# Reading a helical binder against YgiN, one replacement at a time

The target is the putative quinol monooxygenase YgiN, a bacterial protein.

Target sequence: MIHVIATIRLQPGTRARFLEEFHGIVPDVHAEAGCIEYGPAVDLATDISAQPEVDENAVMVIEKWESLEHLKQHLQAPHMLTYRERVKDLVIETRVQILEPA

Starting binder, a 90-residue minibinder: GILAILRFIARILQQQLRILRRRVQRLKNIDRRLAREIRSSGDGGSGRLRRRRERVQRQIEELYRIINALQNFLFDVDIAIIRVEQAENQ

Structure prediction before any mutation:
């Protein structure tokens, strides 16, 4: 079992459109072999001082997969490749962390 | 072999991305300093500072376009690596 955190920085003003495209593929991802969790998250504004400043142009994708091999299959899935092309002009930067439970 | 070449290309792209991201951070630090100087300088000095700030902001925008292009290419290289690995394991 592995965790994946993808942090996506977006062109200003495009987050709602990005999330619309992202939600369109979520059912297909949930149907993939080895998908345990997969969904987008955005910053929640709080009064907790340890929280960094909210970034209204960022989306974090929180994922859990049964194995690295399932993640590799996911990266090649046709719906992921199609989605990537649809959103690539909205994305400024992506950073990916692939993690194991400690 | 082909995997070694692909992994070498990925490594070069990762190194270039690291360099460009550091350059963006340095330019963002300069932008913040110029913003503070403009606020403190009054009307008489701000025109030259504002033009310098605009140049810095254009440099940041250009670097993000390059970063985005390299990230897309790195993703394509990663997919190629995965496909070759899977073919070699058949």
């Amino acid at each position: 079992m592995i965790h994946v955190i993808a942090t996506i920085r977006l062109q200003p003003g495009t987050r709602a459109r990005f999330l619309e495209e992202f939600h369109g593929i979520v059912p297909d991802v949930h149907a993939e072999a080895g998908c345990i969790e997969y969904g987008p998250a955005v910053d929640l504004a709080t009064d907790i001082s340890a929280q960094p400043e909210v970034d209204e142009n960022a989306v974090m994708v929180i994922e859990k997969w049964e194995s690295l091999e399932h993640l590799k299959q996911h990266l090649q899935a046709p719906h992921m490749l199609t989605y990537r092309e649809r959103v690539k002009d909205l994305v400024i930067e992506t950073r990916v962390q692939i993690l194991e439970p400690a | 072999g082909i995997l070694a070449i692909l992994r070498f290309i990925a490594r070069i792209l990762q190194q270039q991305l690291r360099i460009l991201r550091r350059r963006v951070q340095r330019l963002k630090n300069i932008d913040r300093r110029l913003a503070r100087e403009i606020r403190s300088s009054g009307d008489g000095g701000s025109g030259r500072l504002r033009r310098r700030r605009e140049r810095v902001q254009r440099q940041i925008e250009e670097l993000y376009r390059i970063i985005n292009a390299l990230q897309n290419f790195l993703f394509d290289v990663d997919i190629a690596i995965i496909r070759v690995e899977q073919a070699e394991n058949q």

Every structure and every binding verdict here came out of a computer model; nothing was measured at the bench.

The target site combines three surfaces. Its helices offer K72, Q73, L75, Q76, L81, R84, K88 and D89; its strands offer R9, I92, E93, T94 and R95; its loops add Q11, P12 and V91. The site is therefore rich in positive charge, with greasy patches around L75, L81 and I92.

The binder meets it mostly with helix 2. At the start, Y64 packed on target I92, and Q71 packed on E93 while hydrogen-bonding to the backbone of T94. F75 covered L81 and R84, D76 paired with R84, and I79 and I82 lay over L75, Q76 and K72. E85 formed a salt bridge with K72, and Q86 a hydrogen bond with Q76. From helix 1, R21 paired with E93.

Each variant below was compared with the running best. A variant predicted to be better was adopted whole; otherwise the running best stayed as it was. Try to guess each verdict from the heading.

## Y64→I

This replacement on helix 2 was predicted to be deleterious, and it was not adopted. Y64 had packed on target I92. With isoleucine there, the model could no longer place the binder confidently, so no new contacts can be read. Perhaps the aromatic ring covered I92 in a way that a smaller aliphatic side chain could not.

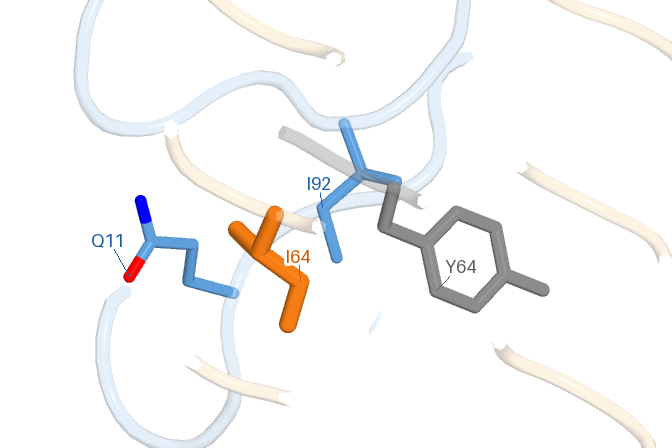
Close-up of Y64→I, with the old side chain gray, the new one orange and target residues Q11 and I92 blue. Here and below, any dashes link polar atoms that lie close in one sampled model; the text goes by what most predictions agree on, which may be fewer bonds.

## N68→F

Predicted affinity was lower, and the running best stood. N68, on helix 2, had made only slight contact with target K88, V91 and I92. Phenylalanine left the binder without a trustworthy placement. A likely reason is that a large, greasy ring suits this partly polar spot poorly.

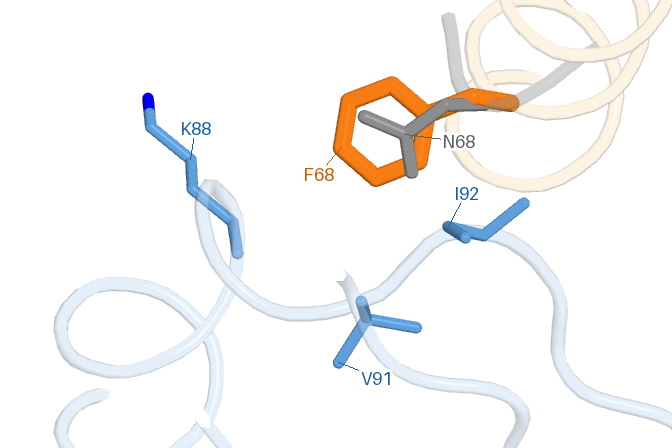
Close-up of N68→F, with target residues K88, V91 and I92.

## R21→L/Y64→I

The modelled interface deteriorated badly, and the pair was dropped. R21, on helix 1, had formed a salt bridge with target E93 and packed on R95, despite the like charge there. Leucine carries no charge, so it cannot replace that salt bridge. Y64→I had already scored worse alone, so the loss cannot be pinned on R21→L. The model gave no dependable pose.

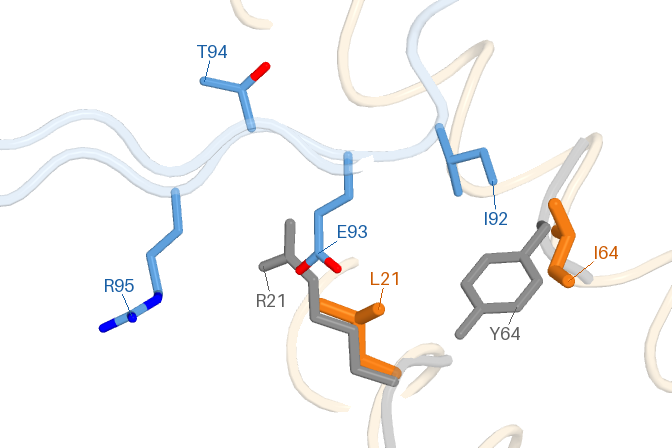
Close-up of R21→L and Y64→I, with target residues I92, E93, T94 and R95.

## N68→F/Q71→L/R83→V

This helix 2 variant had much lower predicted affinity and was rejected. Q71 had packed on target E93 and hydrogen-bonded to the backbone of T94; R83 had only grazed Q76 and L81. The new pose was too uncertain to interpret. Leucine's side chain cannot hydrogen-bond, which may have hurt, but N68→F was already unfavorable alone and the shares cannot be separated.

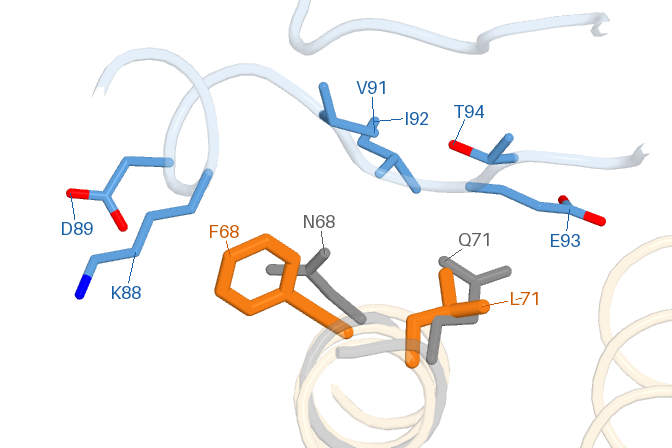
Close-up of Q71→L and N68→F, with target residues K88, D89, V91, I92, E93 and T94.

## R21→H/F75→Y/I82→V/R83→E

Together these four replacements were predicted to be strongly deleterious, so none was kept. Before, R21 paired with target E93, F75 packed on L81 and R84, I82 packed on K72 and Q76, and R83 made slight contact with Q76 and L81. Afterward the binder had no reliable placement. One plausible factor is the hydroxyl that tyrosine brings to a greasy contact, but the variant does not isolate it.

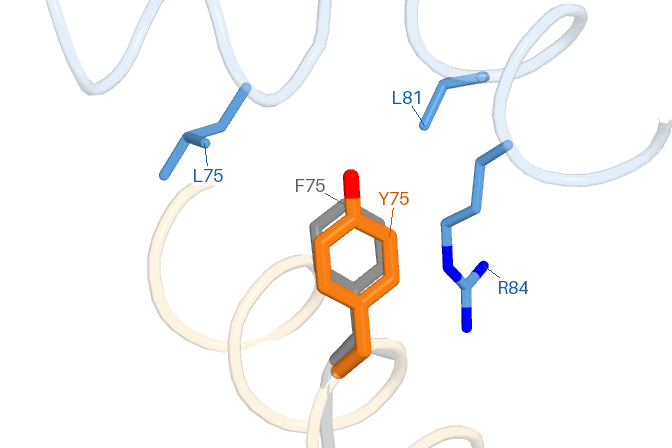
Close-up of F75→Y, the variant laid onto the earlier design's pose, with target residues L75, L81 and R84.

## Q71→F/N72→D/Q86→E

Predicted affinity was higher, and this variant became the running best. All three positions lie on helix 2. F71 packed on target T94, giving up Q71's packing on E93 and its hydrogen bond to the T94 backbone. D72 kept the backbone hydrogen bond to R84 and added a salt bridge with it. E86 hydrogen-bonded to Q73 and Q76, though it sat near the like-charged E69. Nearby, F75 exchanged L81 for L75, and I79 lost L75. The new negative charge facing R84 is a reasonable explanation, though no single replacement was tested alone.

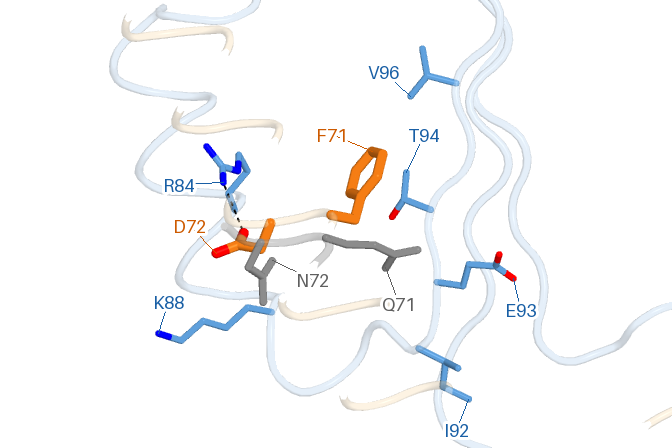
Close-up of Q71→F and N72→D, with target residues R84, K88, I92, E93, T94 and V96.

## I67→M/F71→N

The modelled interface improved again, and both helix 2 replacements were carried forward. I67 had only brushed target E93; M67 packed on I92 and E93. F71 had packed on T94, whereas N71 packed on E93 and hydrogen-bonded to the T94 backbone. There were costs: Y64 moved from R9 to P12, and R21 lost a hydrogen bond to the T94 backbone. Asparagine's polar side chain probably suits this strand edge, while methionine's added reach may also have helped.

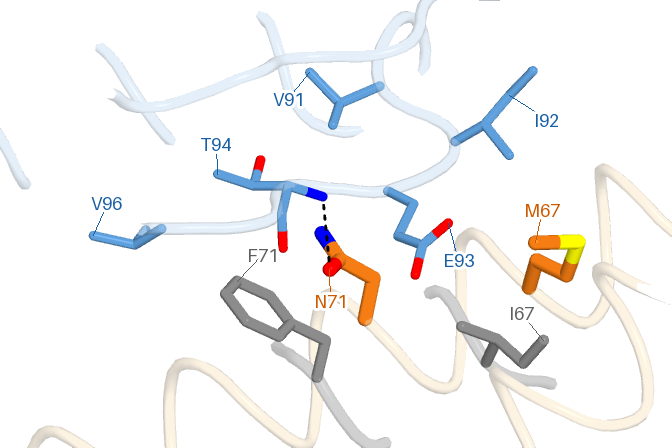
Close-up of F71→N and I67→M, with target residues V91, I92, E93, T94 and V96.

## Y64→L/D72→E/R83→L

Much lower predicted affinity was the verdict, and the running best was unchanged. On paper, much survived: L64 still packed on target P12 and I92, and E72 kept both its links to R84 while also packing on K88. However, L83 lost the hydrogen bond that R83 had made to Q76, and R21 no longer packed on R95. Those losses may have contributed, but they seem small beside so large a drop.

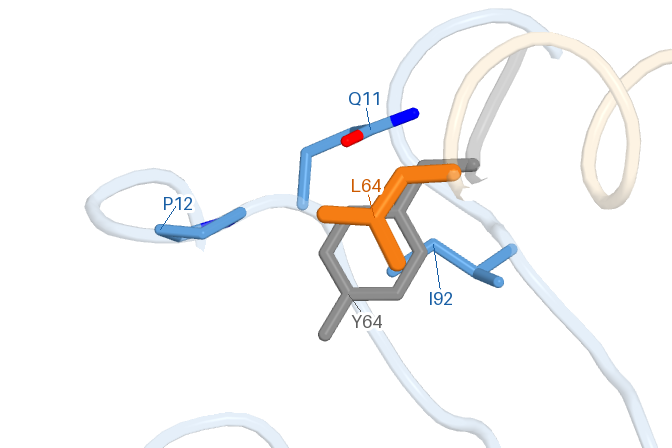
Close-up of Y64→L, with target residues Q11, P12 and I92.

## Q25→N/K28→D/E62→V/Y64→H

This variant was predicted to be beneficial, and all four replacements were adopted. On helix 1, Q25 and K28 had held no steady contact with the target; N25 now hydrogen-bonded to R9, and D28 came close to it. On helix 2, H64 packed on P12 and I92 just as Y64 had, and position 62 touched nothing before or after. Swapping a positive for a negative side chain near positively charged R9 probably helped, though the four effects remain tangled.

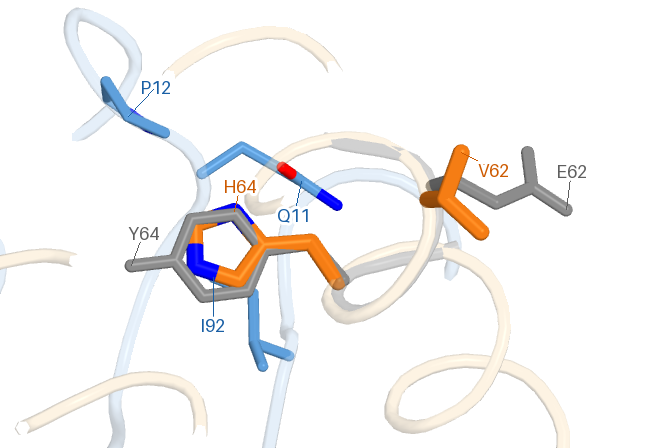
Close-up of Y64→H and E62→V, with target residues Q11, P12 and I92.

## S40→A

The replacement was predicted to be neutral, and the running best was retained. Position 40, at the end of helix 1, had no steady target contact with either side chain. A small change away from the interface would be expected to matter little to binding.

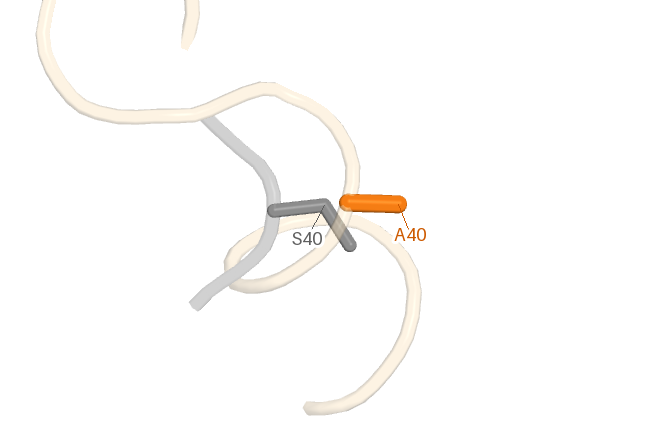
Close-up of S40→A, where no target residue is close enough to be drawn.

## N25→L/N71→Q/E86→A

Predicted affinity fell sharply, and the variant was discarded. L25 lost N25's hydrogen bond to target R9, and A86 lost E86's bond to Q76. Q71 still hydrogen-bonded to the T94 backbone and packed on E93, gaining T94 but losing I92. R21 also ended up near R9, a like charge, and no longer packed on R95. Leucine and alanine have no polar side-chain groups to replace the two lost bonds, which may explain part of the decline.

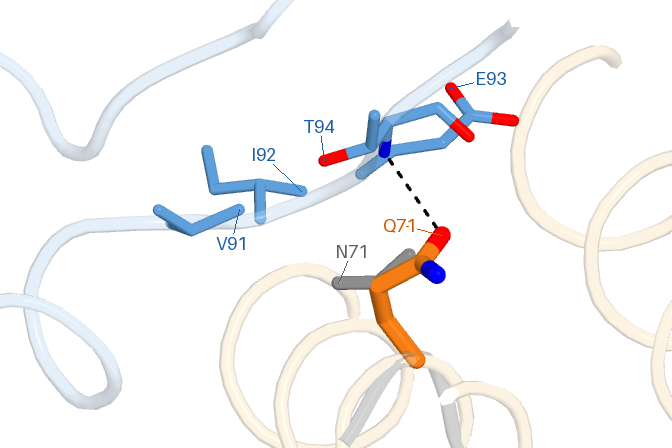
Close-up of N71→Q, with target residues V91, I92, E93 and T94.

## I82→T

This single replacement on helix 2 was predicted to be highly deleterious, so isoleucine stayed. I82 had packed on target K72; T82 packed on Q76 instead. Neighbors suffered too: I79 lost its packing on L75, R83 its hydrogen bond to Q76, and E85 its salt bridge with K72. Threonine is more polar than isoleucine, and probably anchors this end of the helix less well.

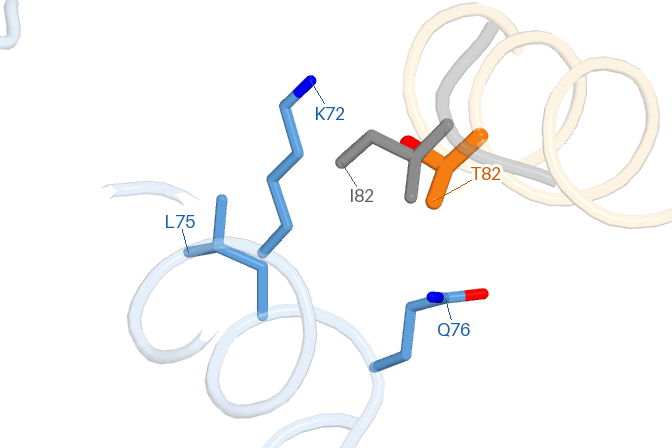
Close-up of I82→T, with target residues K72, L75 and Q76.

## D28→Q/M67→I/N71→Q/F75→H

The prediction was far worse, and the running best held. D28 had sat near target R9, M67 had packed on I92 and E93, N71 had packed on both and bonded to the T94 backbone, and F75 had covered L81 and R84. No new arrangement could be trusted. Histidine is more polar than phenylalanine and may cover L81 less well, but any of the four could be responsible.

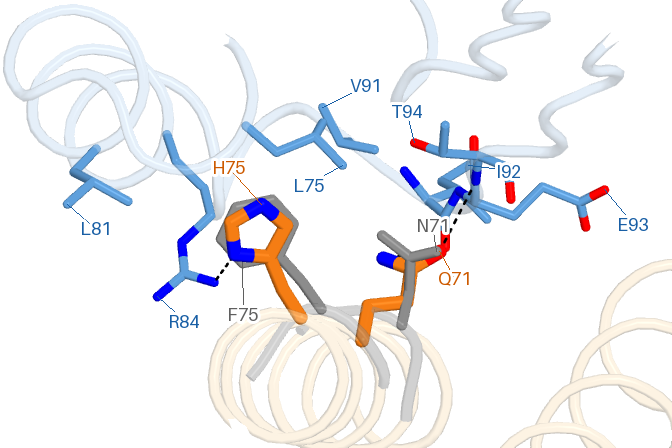
Close-up of N71→Q and F75→H, with target residues L75, L81, R84, V91, I92, E93 and T94.

## D78→V

Predicted affinity rose, and V78 was carried forward. This helix 2 position had no steady contact with the target before or after, so the contacts do not explain the gain.

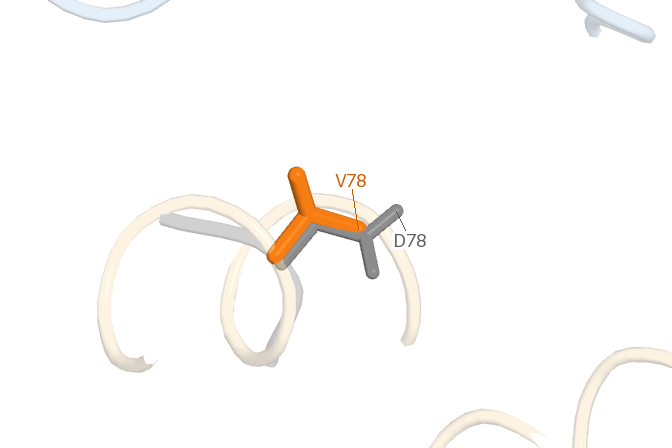
Close-up of D78→V, where no target residue is close enough to be drawn.

## N71→K/D76→N/I79→R

The modelled interface deteriorated severely, and all three helix 2 replacements were refused. N71 had packed on target E93 and bonded to the T94 backbone, D76 had formed a salt bridge with R84, and I79 had packed on L75 and Q76. The variant had no confident placement. Asparagine cannot supply D76's negative charge, and that may be one cause among several.

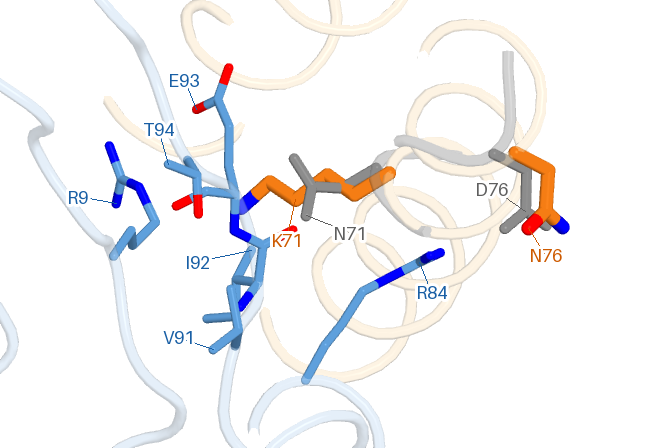
Close-up of N71→K and D76→N, the variant laid onto the earlier design's pose, with target residues R9, R84, V91, I92, E93 and T94.

## M67→I/D72→N

Much lower affinity was predicted, and the running best remained. I67 still packed on target I92 and E93. N72 kept the backbone hydrogen bond to R84 but lost D72's salt bridges with R84 and K88, along with its packing on K88. Elsewhere, N25 lost its hydrogen bond to R9, and H64 its packing on P12. Loss of negative charge at position 72 is the likeliest reason, though M67→I came with it.

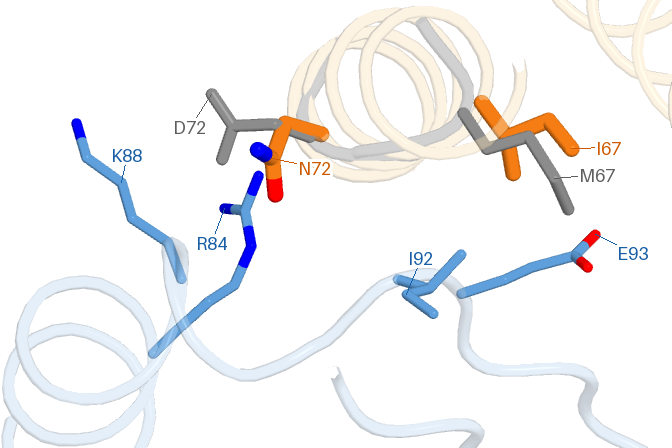
Close-up of D72→N and M67→I, with target residues R84, K88, I92 and E93.

## I82→Y

This replacement was predicted to be strongly deleterious and was not adopted. I82 had packed on target K72, L75 and Q76; Y82 kept K72 and Q76 but lost L75. R21 gained packing on E93, which evidently did not compensate. The larger side chain, with its polar hydroxyl, is probably a poorer match for the greasy contact with L75.

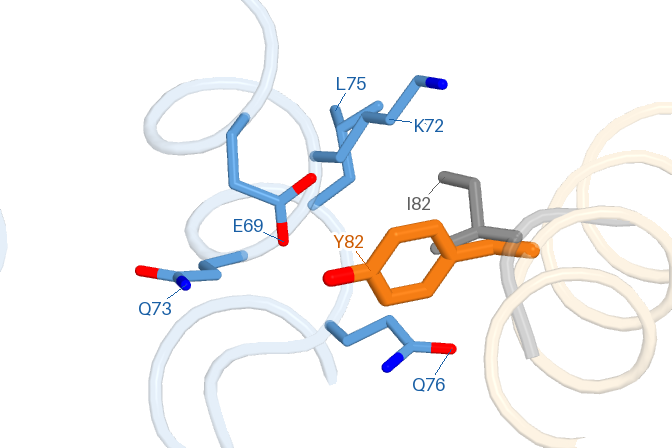
Close-up of I82→Y, with target residues E69, K72, Q73, L75 and Q76.

## The final design

The overall best is the variant adopted at D78→V, with everything accumulated before it. Its predicted affinity is far higher than the starting design's, and its modelled interface is confident.

Final binder: GILAILRFIARILQQQLRILRRRVNRLDNIDRRLAREIRSSGDGGSGRLRRRRERVQRQIEVLHRIMNALNDFLFDVVIAIIRVEEAENQ

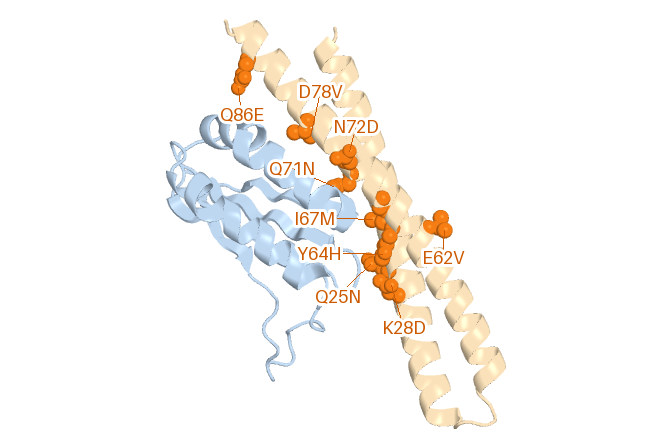
The whole final complex, target pale blue and binder pale orange, with side chains that differ from the start shown as orange spheres.

## What this target wants from a binder

The predictions favor a helix that matches the site's alternation of charge and grease. Facing R84 and K88, positions 72 and 76 favor negative side chains. Aspartate served at both, and asparagine at either appeared only in variants that fared far worse, always with other changes. At position 85, glutamate pairs with K72. On helix 1, D28 pairs with R9, N25 hydrogen-bonds to it, and R21 answers E93.

The greasy positions are particular. Position 82 has the clearest evidence: threonine and tyrosine each failed alone, and valine failed in company, so isoleucine is favored. I79 and F75 cover L75 and L81, and the polar replacements tried there appeared only in losing combinations. Position 64 favors an aromatic ring, tyrosine or histidine, over P12 and I92; isoleucine was worse alone. Methionine at 67 looks useful, but was never isolated.

Along the strand edge, N68 hydrogen-bonds to the backbone of K88 and V91, and phenylalanine there was predicted to be worse. At position 71, asparagine bonds to the T94 backbone. Glutamine can too, and phenylalanine once appeared in an improved variant, so that preference is softer.

What to avoid, then, is removing negative charge near R84, K88 and R9, changing the size or polarity of residue 82, or putting a bulky greasy ring at 68. Positions outside the interface still deserve testing: D78→V was predicted to help without touching the target, for reasons the contacts do not reveal.